# Nanobody design review: the CFTR ABC transporter domain

The target is the ABC transporter domain of the human cystic fibrosis transmembrane conductance regulator (CFTR).

Target sequence: NGDDSLFFSNFSLLGTPVLKDINFKIERGQLLAVAGSTGAGKTSLLMVIMGELEPSEGKIKHSGRISFCSQFSWIMPGTIKENIIFGVSYDEYRYRSVIKACQLEEDISKFAEKDNIVLGEGGITLSGGQRARISLARAVYKDADLYLLDSPFGYLDVLTEKEIFESCVCKLMANKTRILVTSKMEHLKKADKILILHEGSSYFYGTFSELQNLQPDFSSKLMG

Starting nanobody, numbered sequentially along the chain: EVQLVESGGGLVQPGGSLRLSCAASGFDISKSFMSWVRQAPGKGLEWVATIWLNPWNKDYVDSVKGRFTISRDNAKKSLYLQMNSLRAEDTAVYYCAKIDLETEEGDFGYRGQGTLVTVSS

A model of the two together, with the target as the first chain:
């Protein structure tokens, strides 16, 4: 628990308080779900964890490598394989597992160039869902001690999102320490811990069972 | 307004070194994912390196690992690419680029006009 533990206490951003009075701990291999309405501070929390926003108060304790999947997908010029591996050593088993878990196998099989299809400027145009799945695959393929997944299921229909959450976040990444920003009840039920943010502060921190018992109407806080 | 200006290119012999610079303005370089991409004559763009928000987190295309180093100087608002042990296949126009994480257009959206690196004997 030492190297993977996160302690996050009272902080605000310089000049404009974005987050305050937030305390949580995530153990190695746990899934923390972070929920809240738009503007509640979810992305800011991830930025603080990455070390990109310096708190004015409190401290953040973590060690190790971080992999980040932004809510806004992005593609670099290069092949689809290069975009997913993104500078990490190629391992065929790991690569095939990741593209399968992110439902990219069928997409790749339809390209004449397969894994060598060129993306970005001068390459093919991708749908928003394809971009989201490629961005998630990139983050998951990277070997890291903590994975930060910021609403990674953009542009996906409900069934596809459910399937990828199960196959990727729950199964492929089962032993990884993960923070998932999400508003979906199905994701909250599967998480080891839930942090619900409201206007930059902690509304709730605990398990799904505790949330059900203490905050029966919490669904309104998840609707963003 | 986002502006990126690359410099430092030139003619160099195989095995030589160059340091590329990218002057950035109109945004906070310390809070941006910054990349170098290149385009060899008659070829498409190829990603070379990215420095993430945490400057210890850097990624490179396999062909340049161990030879190229990406770095950022926030005080000078500059991105750098140190290129060592240059090879003929490194000949290209090199562009620095900012990944836009603030909008739904999160593509590789901004780049400069580039700087030419020619590696030949």
């Amino acid at each position: 628990n030492g190297d993977d533990s996160l302690f996050f206490s009272n902080f605000s951003l310089l000049g404009t308080p974005v987050l305050k009075d937030i305390n949580f701990k995530i153990e190695r291999g746990q899934l923390l779900a972070v929920a809240g309405s738009t503007g509640a501070g979810k992305t800011s929390l991830l930025m603080v964890i990455m070390g990109e926003l310096e708190p004015s108060e409190g401290k953040i304790k973590h060690s190790g490598r971080i992999s980040f999947c932004s809510q806004f997908s992005w593609i670099m010029p290069g092949t689809i394989k290069e975009n997913i591996i993104f500078g990490v050593s190629y391992d065929e088993y790991r690569y095939r597992s990741v593209i399968k878990a992110c439902q990219l196998e069928e997409d790749i099989s339809k390209f004449a160039e397969k894994d060598n299809i060129v993306l970005g400027e001068g390459g093919i145009t991708l749908s928003g869902g394809q971009r989201a799945r490629i961005s998630l695959a990139r983050a998951v393929y990277k070997d890291a001690d903590l994975y930060l997944l910021d609403s990674p299921f953009g542009y996906l229909d409900v069934l596809t999102e459910k399937e990828i959450f199960e196959s990727c976040v729950c199964k492929l990444m089962a032993n990884k320490t993960r923070i998932l920003v999400t508003s979906k009840m199905e994701h909250l039920k599967k998480a080891d811990k839930i942090l619900i943010l409201h206007e930059g502060s902690s509304y709730f921190y605990g398990t799904f069972s505790e949330l059900q018992n203490l905050q029966p109407d919490f669904s309104s806080k998840l609707m963003g | 307004e986002v502006q990126l200006v690359e410099s430092g290119g030139g003619l160099v012999q195989p095995g030589g070194s160059l340091r590329l610079s990218c002057a950035a303005s109109g945004f906070d370089i310390s809070k941006s994912f910054m990349s170098w991409v290149r385009q060899a004559p008659g070829k498409g763009l190829e990603w070379v390196a990215t420095i993430w928000l945490n400057p210890w987190n850097k990624d490179y295309v396999d062909s340049v690992k161990g030879r190229f180093t990406i770095s950022r100087d926030n005080a000078k608002k500059s991105l750098y690419l140190q290129m060592n042990s240059l090879r003929a296949e490194d000949t290209a126009v090199y562009y620095c680029a900012k990944i836009d994480l603030e909008t739904e257009e999160g593509d590789f959206g901004y780049r400069g006009q580039g700087t030419l690196v020619t590696v030949s004997s």

All structures and binding effects here are computed rather than measured, and may be mistaken.

## Design 1

The mutation W56->Y, in the binder's CDR2, scores below the starting design. W56 has no stable contact with the target, yet with the smaller tyrosine ring the binder cannot be placed reliably. The contacts do not explain the loss, and the starting design remains the running best.

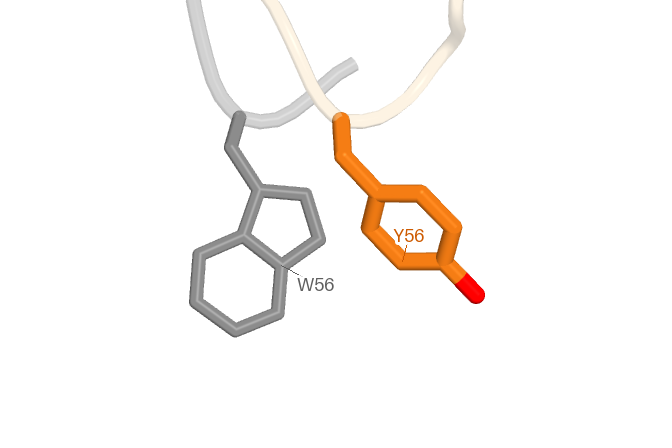
W56->Y is shown with the old side chain gray and the new one orange; target residues, blue in close-ups, are too distant to appear here. Dashes in these pictures mark polar contacts in a single prediction; only those that persist from model to model count as bonds in the text.

## Design 2

With S32->Y in CDR1, W52->Q in CDR2, and E102->F and D107->Y in CDR3, predicted binding is reduced. The mutations remove the W52 ring that lies against target W74 and F86, and the D107 charge that pairs with target R131. Binder S32 and E102 have little contact to lose. The new pose is uncertain, so no single mutation can be blamed, and the set is dropped.

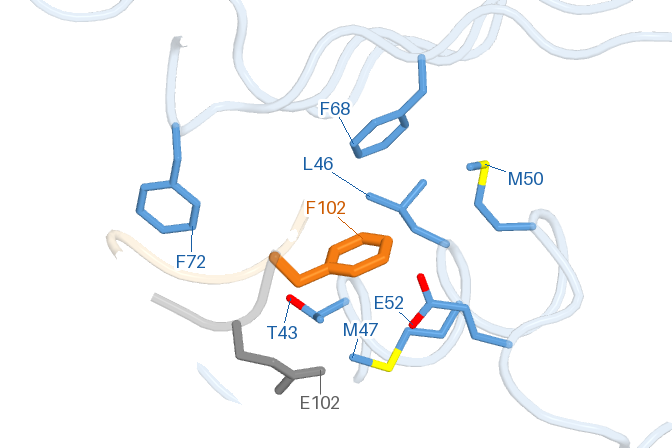
E102->F is shown near target M47, M50, F68 and F72, with the old binder overlaid on the new pose.

## Design 3

On its own, E102->F improves predicted binding. The glutamate only grazes target F72, whereas the phenylalanine settles against target T43, M47, M50 and F68. This largely nonpolar patch probably suits an aromatic ring better than a carboxylate, which is costly to take out of water.

Nearby, binder L101 gains contact with target F68 and a backbone hydrogen bond to target S70, while binder F33 leaves F68. This design becomes the running best.

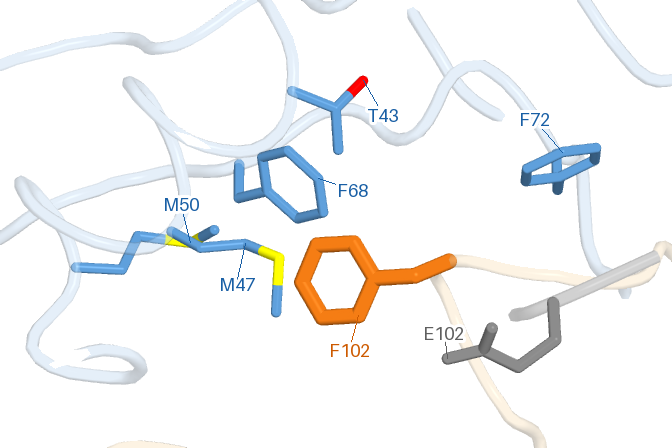
E102->F is shown with target T43, M47, M50, F68 and F72, the old binder overlaid on the new pose.

## Design 4

K31->N in CDR1 leaves predicted binding essentially unchanged. Neither side chain engages the target steadily. The pose shifts, moving binder L45 from target P77 to E82 and pairing binder D62 with target R65, while binder E105 loses contacts. These exchanges may roughly cancel, and design 3 remains the running best.

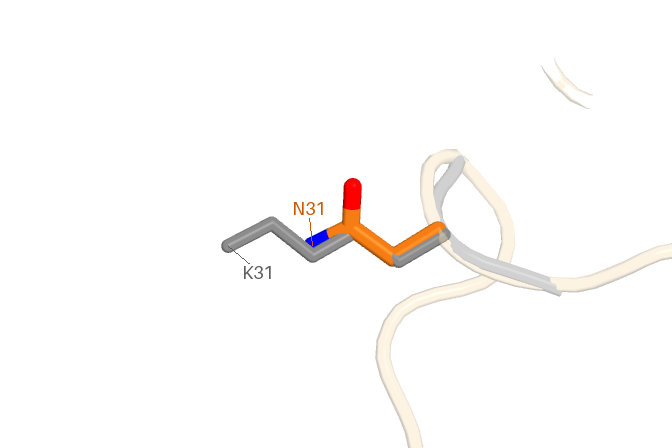
K31->N is shown with the old binder overlaid on the new pose and no target residue in range.

## Design 5

L101->S in CDR3 scores about level with the running best. Leucine rests against target F68 and W74 and bonds through its backbone to target S70; serine only brushes S70 and F72. As the pose shifts, binder F33 returns to target F68 and binder L45 forms a backbone hydrogen bond with target G87, which may compensate. The mutation is not kept.

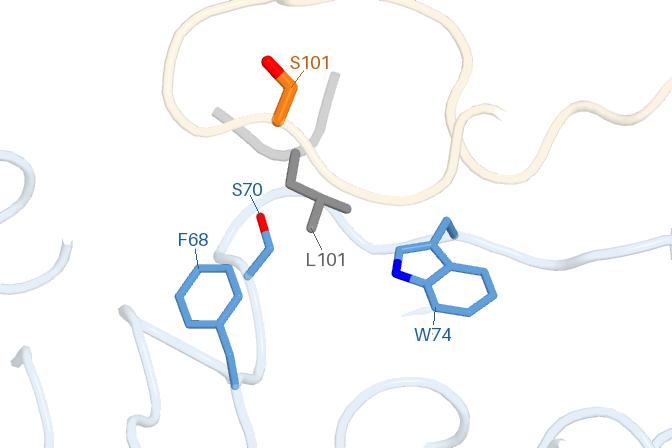
L101->S is shown beside target F68, S70 and W74.

## Design 6

Combining K31->R in CDR1 with L101->T, E104->P and D107->S in CDR3 reduces predicted binding sharply. In the running best, binder L101 meets target F68 and W74, and binder D107 touches target I75 and pairs with R131. Removing those side chains while proline constrains the loop could unsettle CDR3, but no dependable pose emerges to confirm it. Design 3 stands.

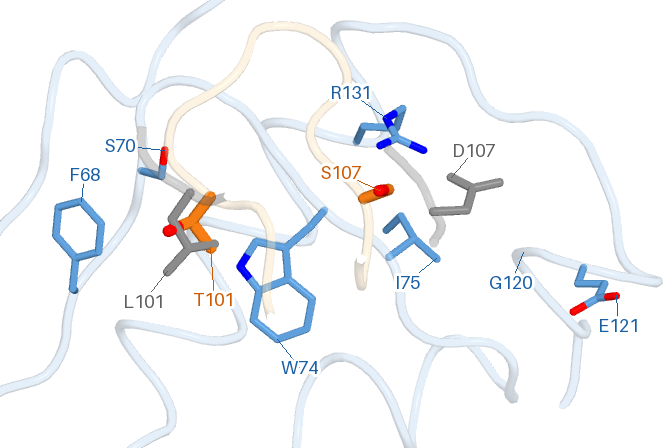
L101->T and D107->S are shown among target F68, S70, W74, I75 and R131.

## Design 7

W56->Y in CDR2, together with T103->S and G109->D in CDR3, scores above the running best. Binder positions 56 and 109 lack stable target contacts before and after, and position 103 still only skims target F72. Elsewhere, binder F108 gains target F86, binder L101 loses target F68, and binder E105 loses target Y155.

These contacts do not account for the gain. All three mutations pass into the new running best, including W56->Y, which is unfavorable alone in the starting design.

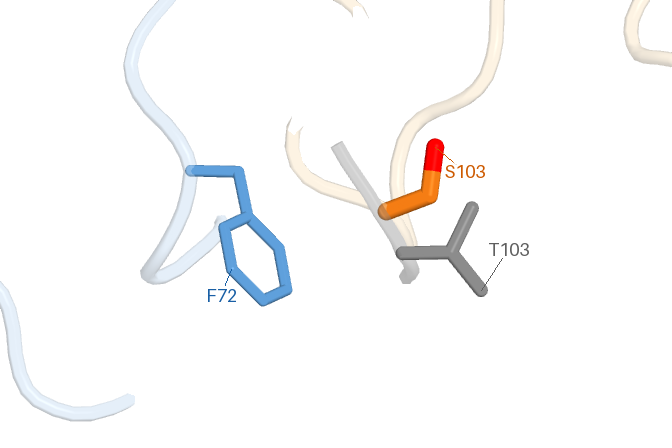
T103->S is shown next to target F72.

## Design 8

D59->E in CDR2 joins F102->S, D107->W and F108->W in CDR3, and predicted binding is greatly reduced. Serine removes the ring that covers target M47, M50 and F68, and W107 cannot form a salt bridge with target R131. E59 lengthens the acid paired with target K142, while W108 adds bulk where phenylalanine meets target W74, M76 and F86. Any of these could contribute, since the new pose is unresolved. None is kept.

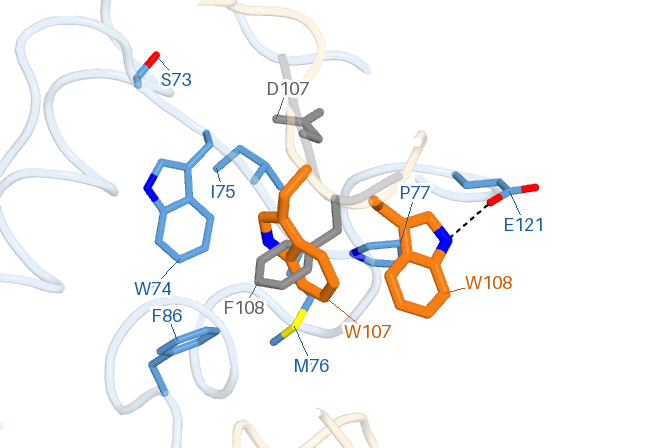
F108->W and D107->W are shown with target W74, I75, M76, P77 and F86.

## Design 9

The CDR3 mutations I99->Y, L101->Y, D107->S and F108->R score far below the running best. Both tyrosines find partners in a shifted pose, Y99 at target W74, I75 and M76, and Y101 at target M50 and F68. However, S107 loses the bonds to target I75 and R131, and R108 keeps none of the phenylalanine's contacts. A charged side chain is probably a poor match for that hydrophobic surface, though its effect is not isolated. Design 7 stands.

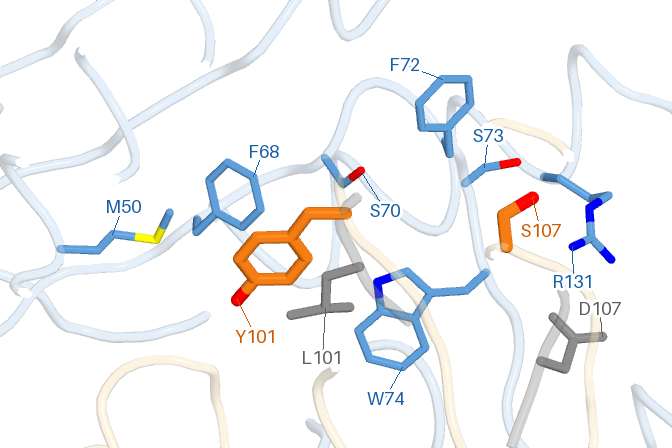
L101->Y and D107->S are shown near target M50, F68, F72, W74 and R131.

## Design 10

With W52->Y and N57->Y in CDR2 and F102->W in CDR3, predicted binding is strongly reduced. W102 keeps the phenylalanine's partners and adds target T43, L46 and E52. Y57 trades hydrogen bonds with target M50 and E52 for ones with I49 and H62, while Y52 keeps target M50 but loses E52 and F68.

Binder L53 and N54 also lose hydrogen bonds. The larger rings at 57 and 102 may displace CDR2, so touching more of the target need not mean a better fit. The set is discarded.

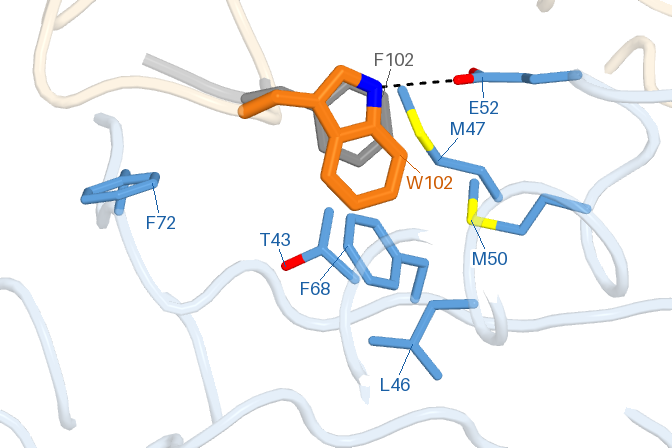
F102->W is shown among target T43, L46, M47, M50, E52 and F68.

## Design 11

D107->P alone scores far below the running best. This CDR3 aspartate forms a salt bridge with target R131 and a hydrogen bond to the backbone of target I75. Proline makes neither and leans on target W74 instead. Binder I99 and F108 lose target W74 and F86 respectively, suggesting that the rigid residue also disturbs the surrounding loop. D107 is retained.

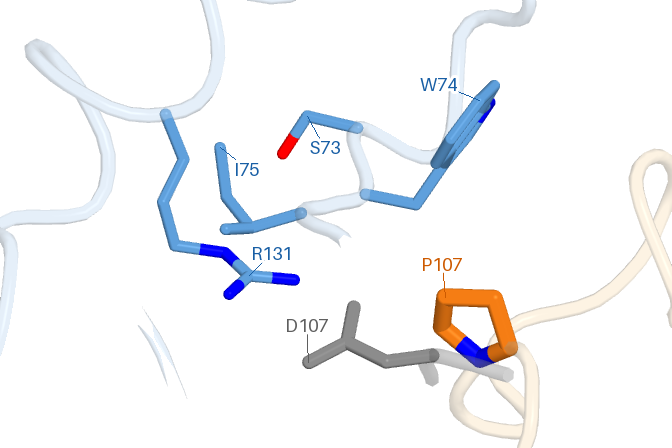
D107->P is shown with target S73, W74, I75 and R131.

## Design 12

W52->Q in CDR2 with E105->K and D107->S in CDR3 leaves predicted binding about the same. Q52 gives up the tryptophan's contacts with target M50, E52 and F68 but hydrogen-bonds to the backbone of target I66. K105 and S107 make only glancing contact, so the salt bridge to target R131 is gone.

Meanwhile, binder F33 gains target M50 and F68, and binder K31 reaches target M47. These gains may offset the lost aspartate, but design 7 remains the running best.

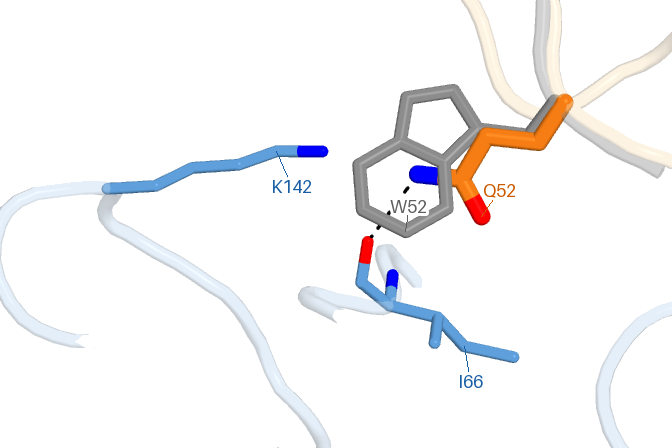
W52->Q is shown near target I66 and K142, with the old binder overlaid on the new pose.

## Design 13

The single mutation D107->M reduces predicted binding. Methionine just reaches target R131 but has no charge to pair with it, and the hydrogen bond to target I75 disappears. Binder F102 also slips off target M50 and F68. Together with design 11, this suggests that the aspartate's polar bonds help seat CDR3. The mutation is dropped.

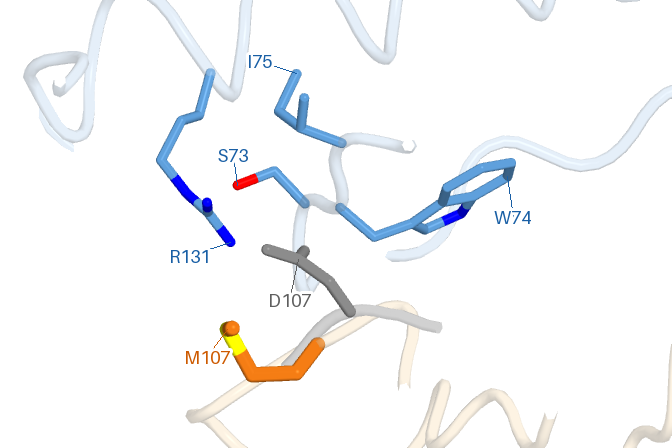
D107->M is shown beside target S73, W74, I75 and R131.

## Design 14

K31->G, W52->Q, S103->T and D107->Y, spread across the three CDRs, score below the running best. Contacts at binder positions 31 and 103 stay minimal, and Q52 retains only target E52. Y107 lies against target W74 without the bonds to I75 and R131, while binder I99 and L101 both lose their packing on W74. A poorer CDR3 fit is a plausible cause, and design 7 stands.

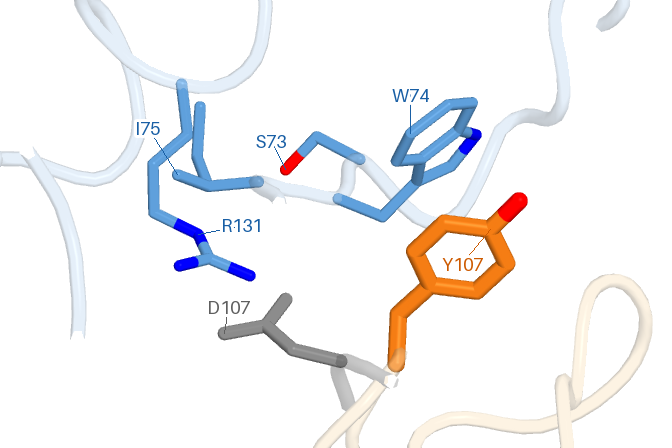
D107->Y is shown with target S73, W74, I75 and R131.

## Design 15

With L53->H in CDR2, predicted binding is effectively unchanged. Histidine keeps the backbone hydrogen bond to target E52 and adds a side-chain bond and packing with the same residue. The new bond may do little more than replace bonds to water. The running best keeps L53.

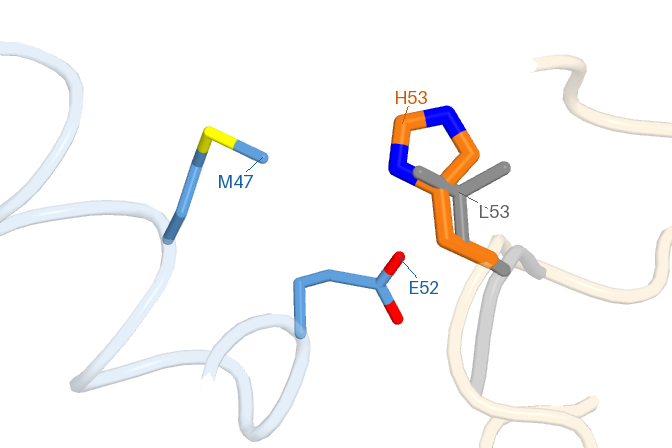
L53->H is shown beside target M47 and E52.

## Design 16

W52->Q, S103->T and D107->Y together reduce predicted binding. Q52 again touches only target E52, T103 stays at the edge of target F72, and Y107 trades the aspartate's bonds for faint contact with target W74 and R131. A salt bridge gained between binder R111 and target E121 apparently does not make up the difference. This is design 14 without K31->G, so the loss does not require that glycine. Nothing is carried forward.

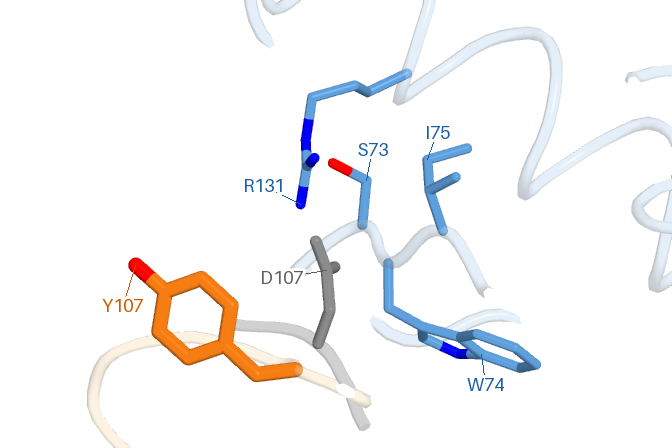
D107->Y is shown near target S73, W74, I75 and R131.

## Design 17

D28->T and K31->N in CDR1, W52->Q in CDR2 and L101->V in CDR3 score far above the running best. In a shifted pose, N31 meets target M47, and V101 lies against target F68 and S70 instead of W74, keeping its backbone bond to S70. T28 has no steady partner, and Q52 only grazes target I66 and K142.

Binder F33, L45 and T50 gain target F68, E121 and F86 respectively, while binder L53 and N54 lose hydrogen bonds. Smaller side chains at 52 and 101 may let the binder settle more favorably with D107 intact, but no mutation can be credited alone. All four enter the new running best.

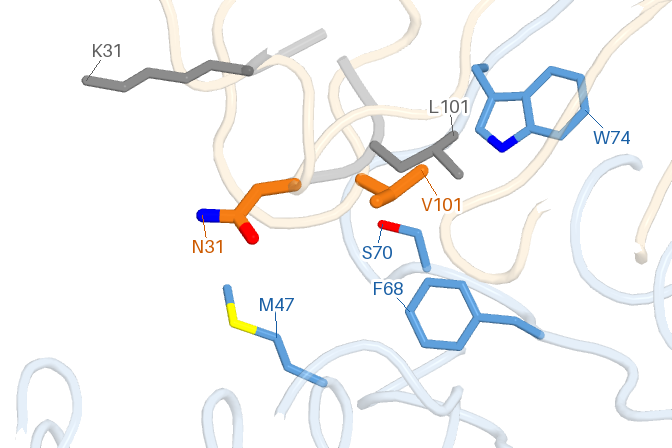
L101->V and K31->N are shown with target M47, F68, S70 and W74.

## Design 18

T50->W and Q52->D in CDR2, with F102->L and S103->I in CDR3, greatly reduce predicted binding. Tryptophan may be too large where T50 meets target F86, and leucine may cover the patch around target M47, M50 and F68 less well than phenylalanine. Binder Q52 and S103 have only marginal contacts to lose. Without a trustworthy pose these explanations stay tentative, and the set is not kept.

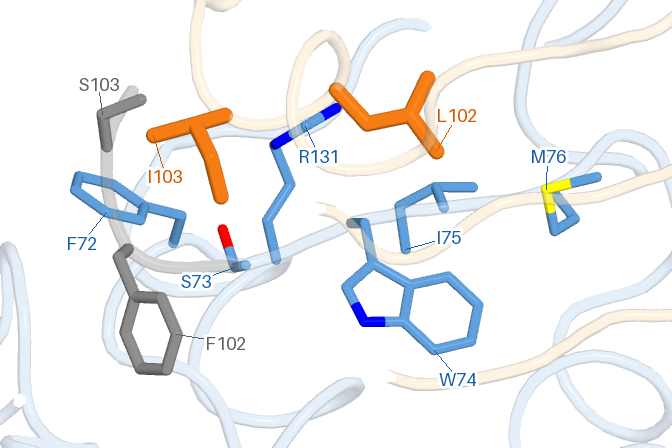
F102->L and S103->I are shown near target F72, W74, M76 and R131, with the old binder overlaid on the new pose.

## The best design

Design 17 is the overall best, scoring far above the start with a confidently predicted interface. It carries E102->F from design 3, W56->Y, T103->S and G109->D from design 7, and its own D28->T, K31->N, W52->Q and L101->V.

Final sequence: EVQLVESGGGLVQPGGSLRLSCAASGFTISNSFMSWVRQAPGKGLEWVATIQLNPYNKDYVDSVKGRFTISRDNAKKSLYLQMNSLRAEDTAVYYCAKIDVFSEEGDFDYRGQGTLVTVSS

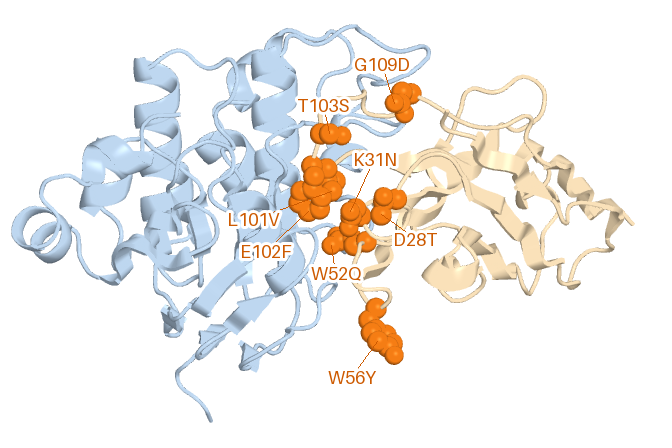
The final complex is shown with the target pale blue, the binder pale orange and the side chains that differ from the start as orange spheres.

## What this target wants from a binder

The predictions favor broad hydrophobic contact supported by well-placed charges. The clearest preferences lie in CDR3: phenylalanine at binder position 102, against target T43, M47, M50 and F68, and aspartate at 107, bonded to target R131 and the I75 backbone. Single mutations support both.

Binder I99 and F108 supply nonpolar cover for target W74, M76 and P77, and binder F33 covers target M50 and F68. Framework V37, L45 and W47, with CDR2 T50, extend the interface across target P77 and F86. Binder D59 and R111 form salt bridges with target K142 and E121. These roles rest on modelled contacts, as none of these positions is mutated alone.

The best-scoring combination also has a compact valine at binder position 101, glutamine at 52 and asparagine at 31. Their value appears to depend on context: K31->N is neutral alone, and W52->Q occurs in designs with improved, unchanged and reduced predicted binding.

The predictions disfavor replacing binder D107, especially with proline, although one combination tolerates serine. They also disfavor the combinations that exchange F102 for serine, leucine or tryptophan, replace F108, or enlarge T50. Added bulk and extra hydrogen bonds do not by themselves improve predicted binding.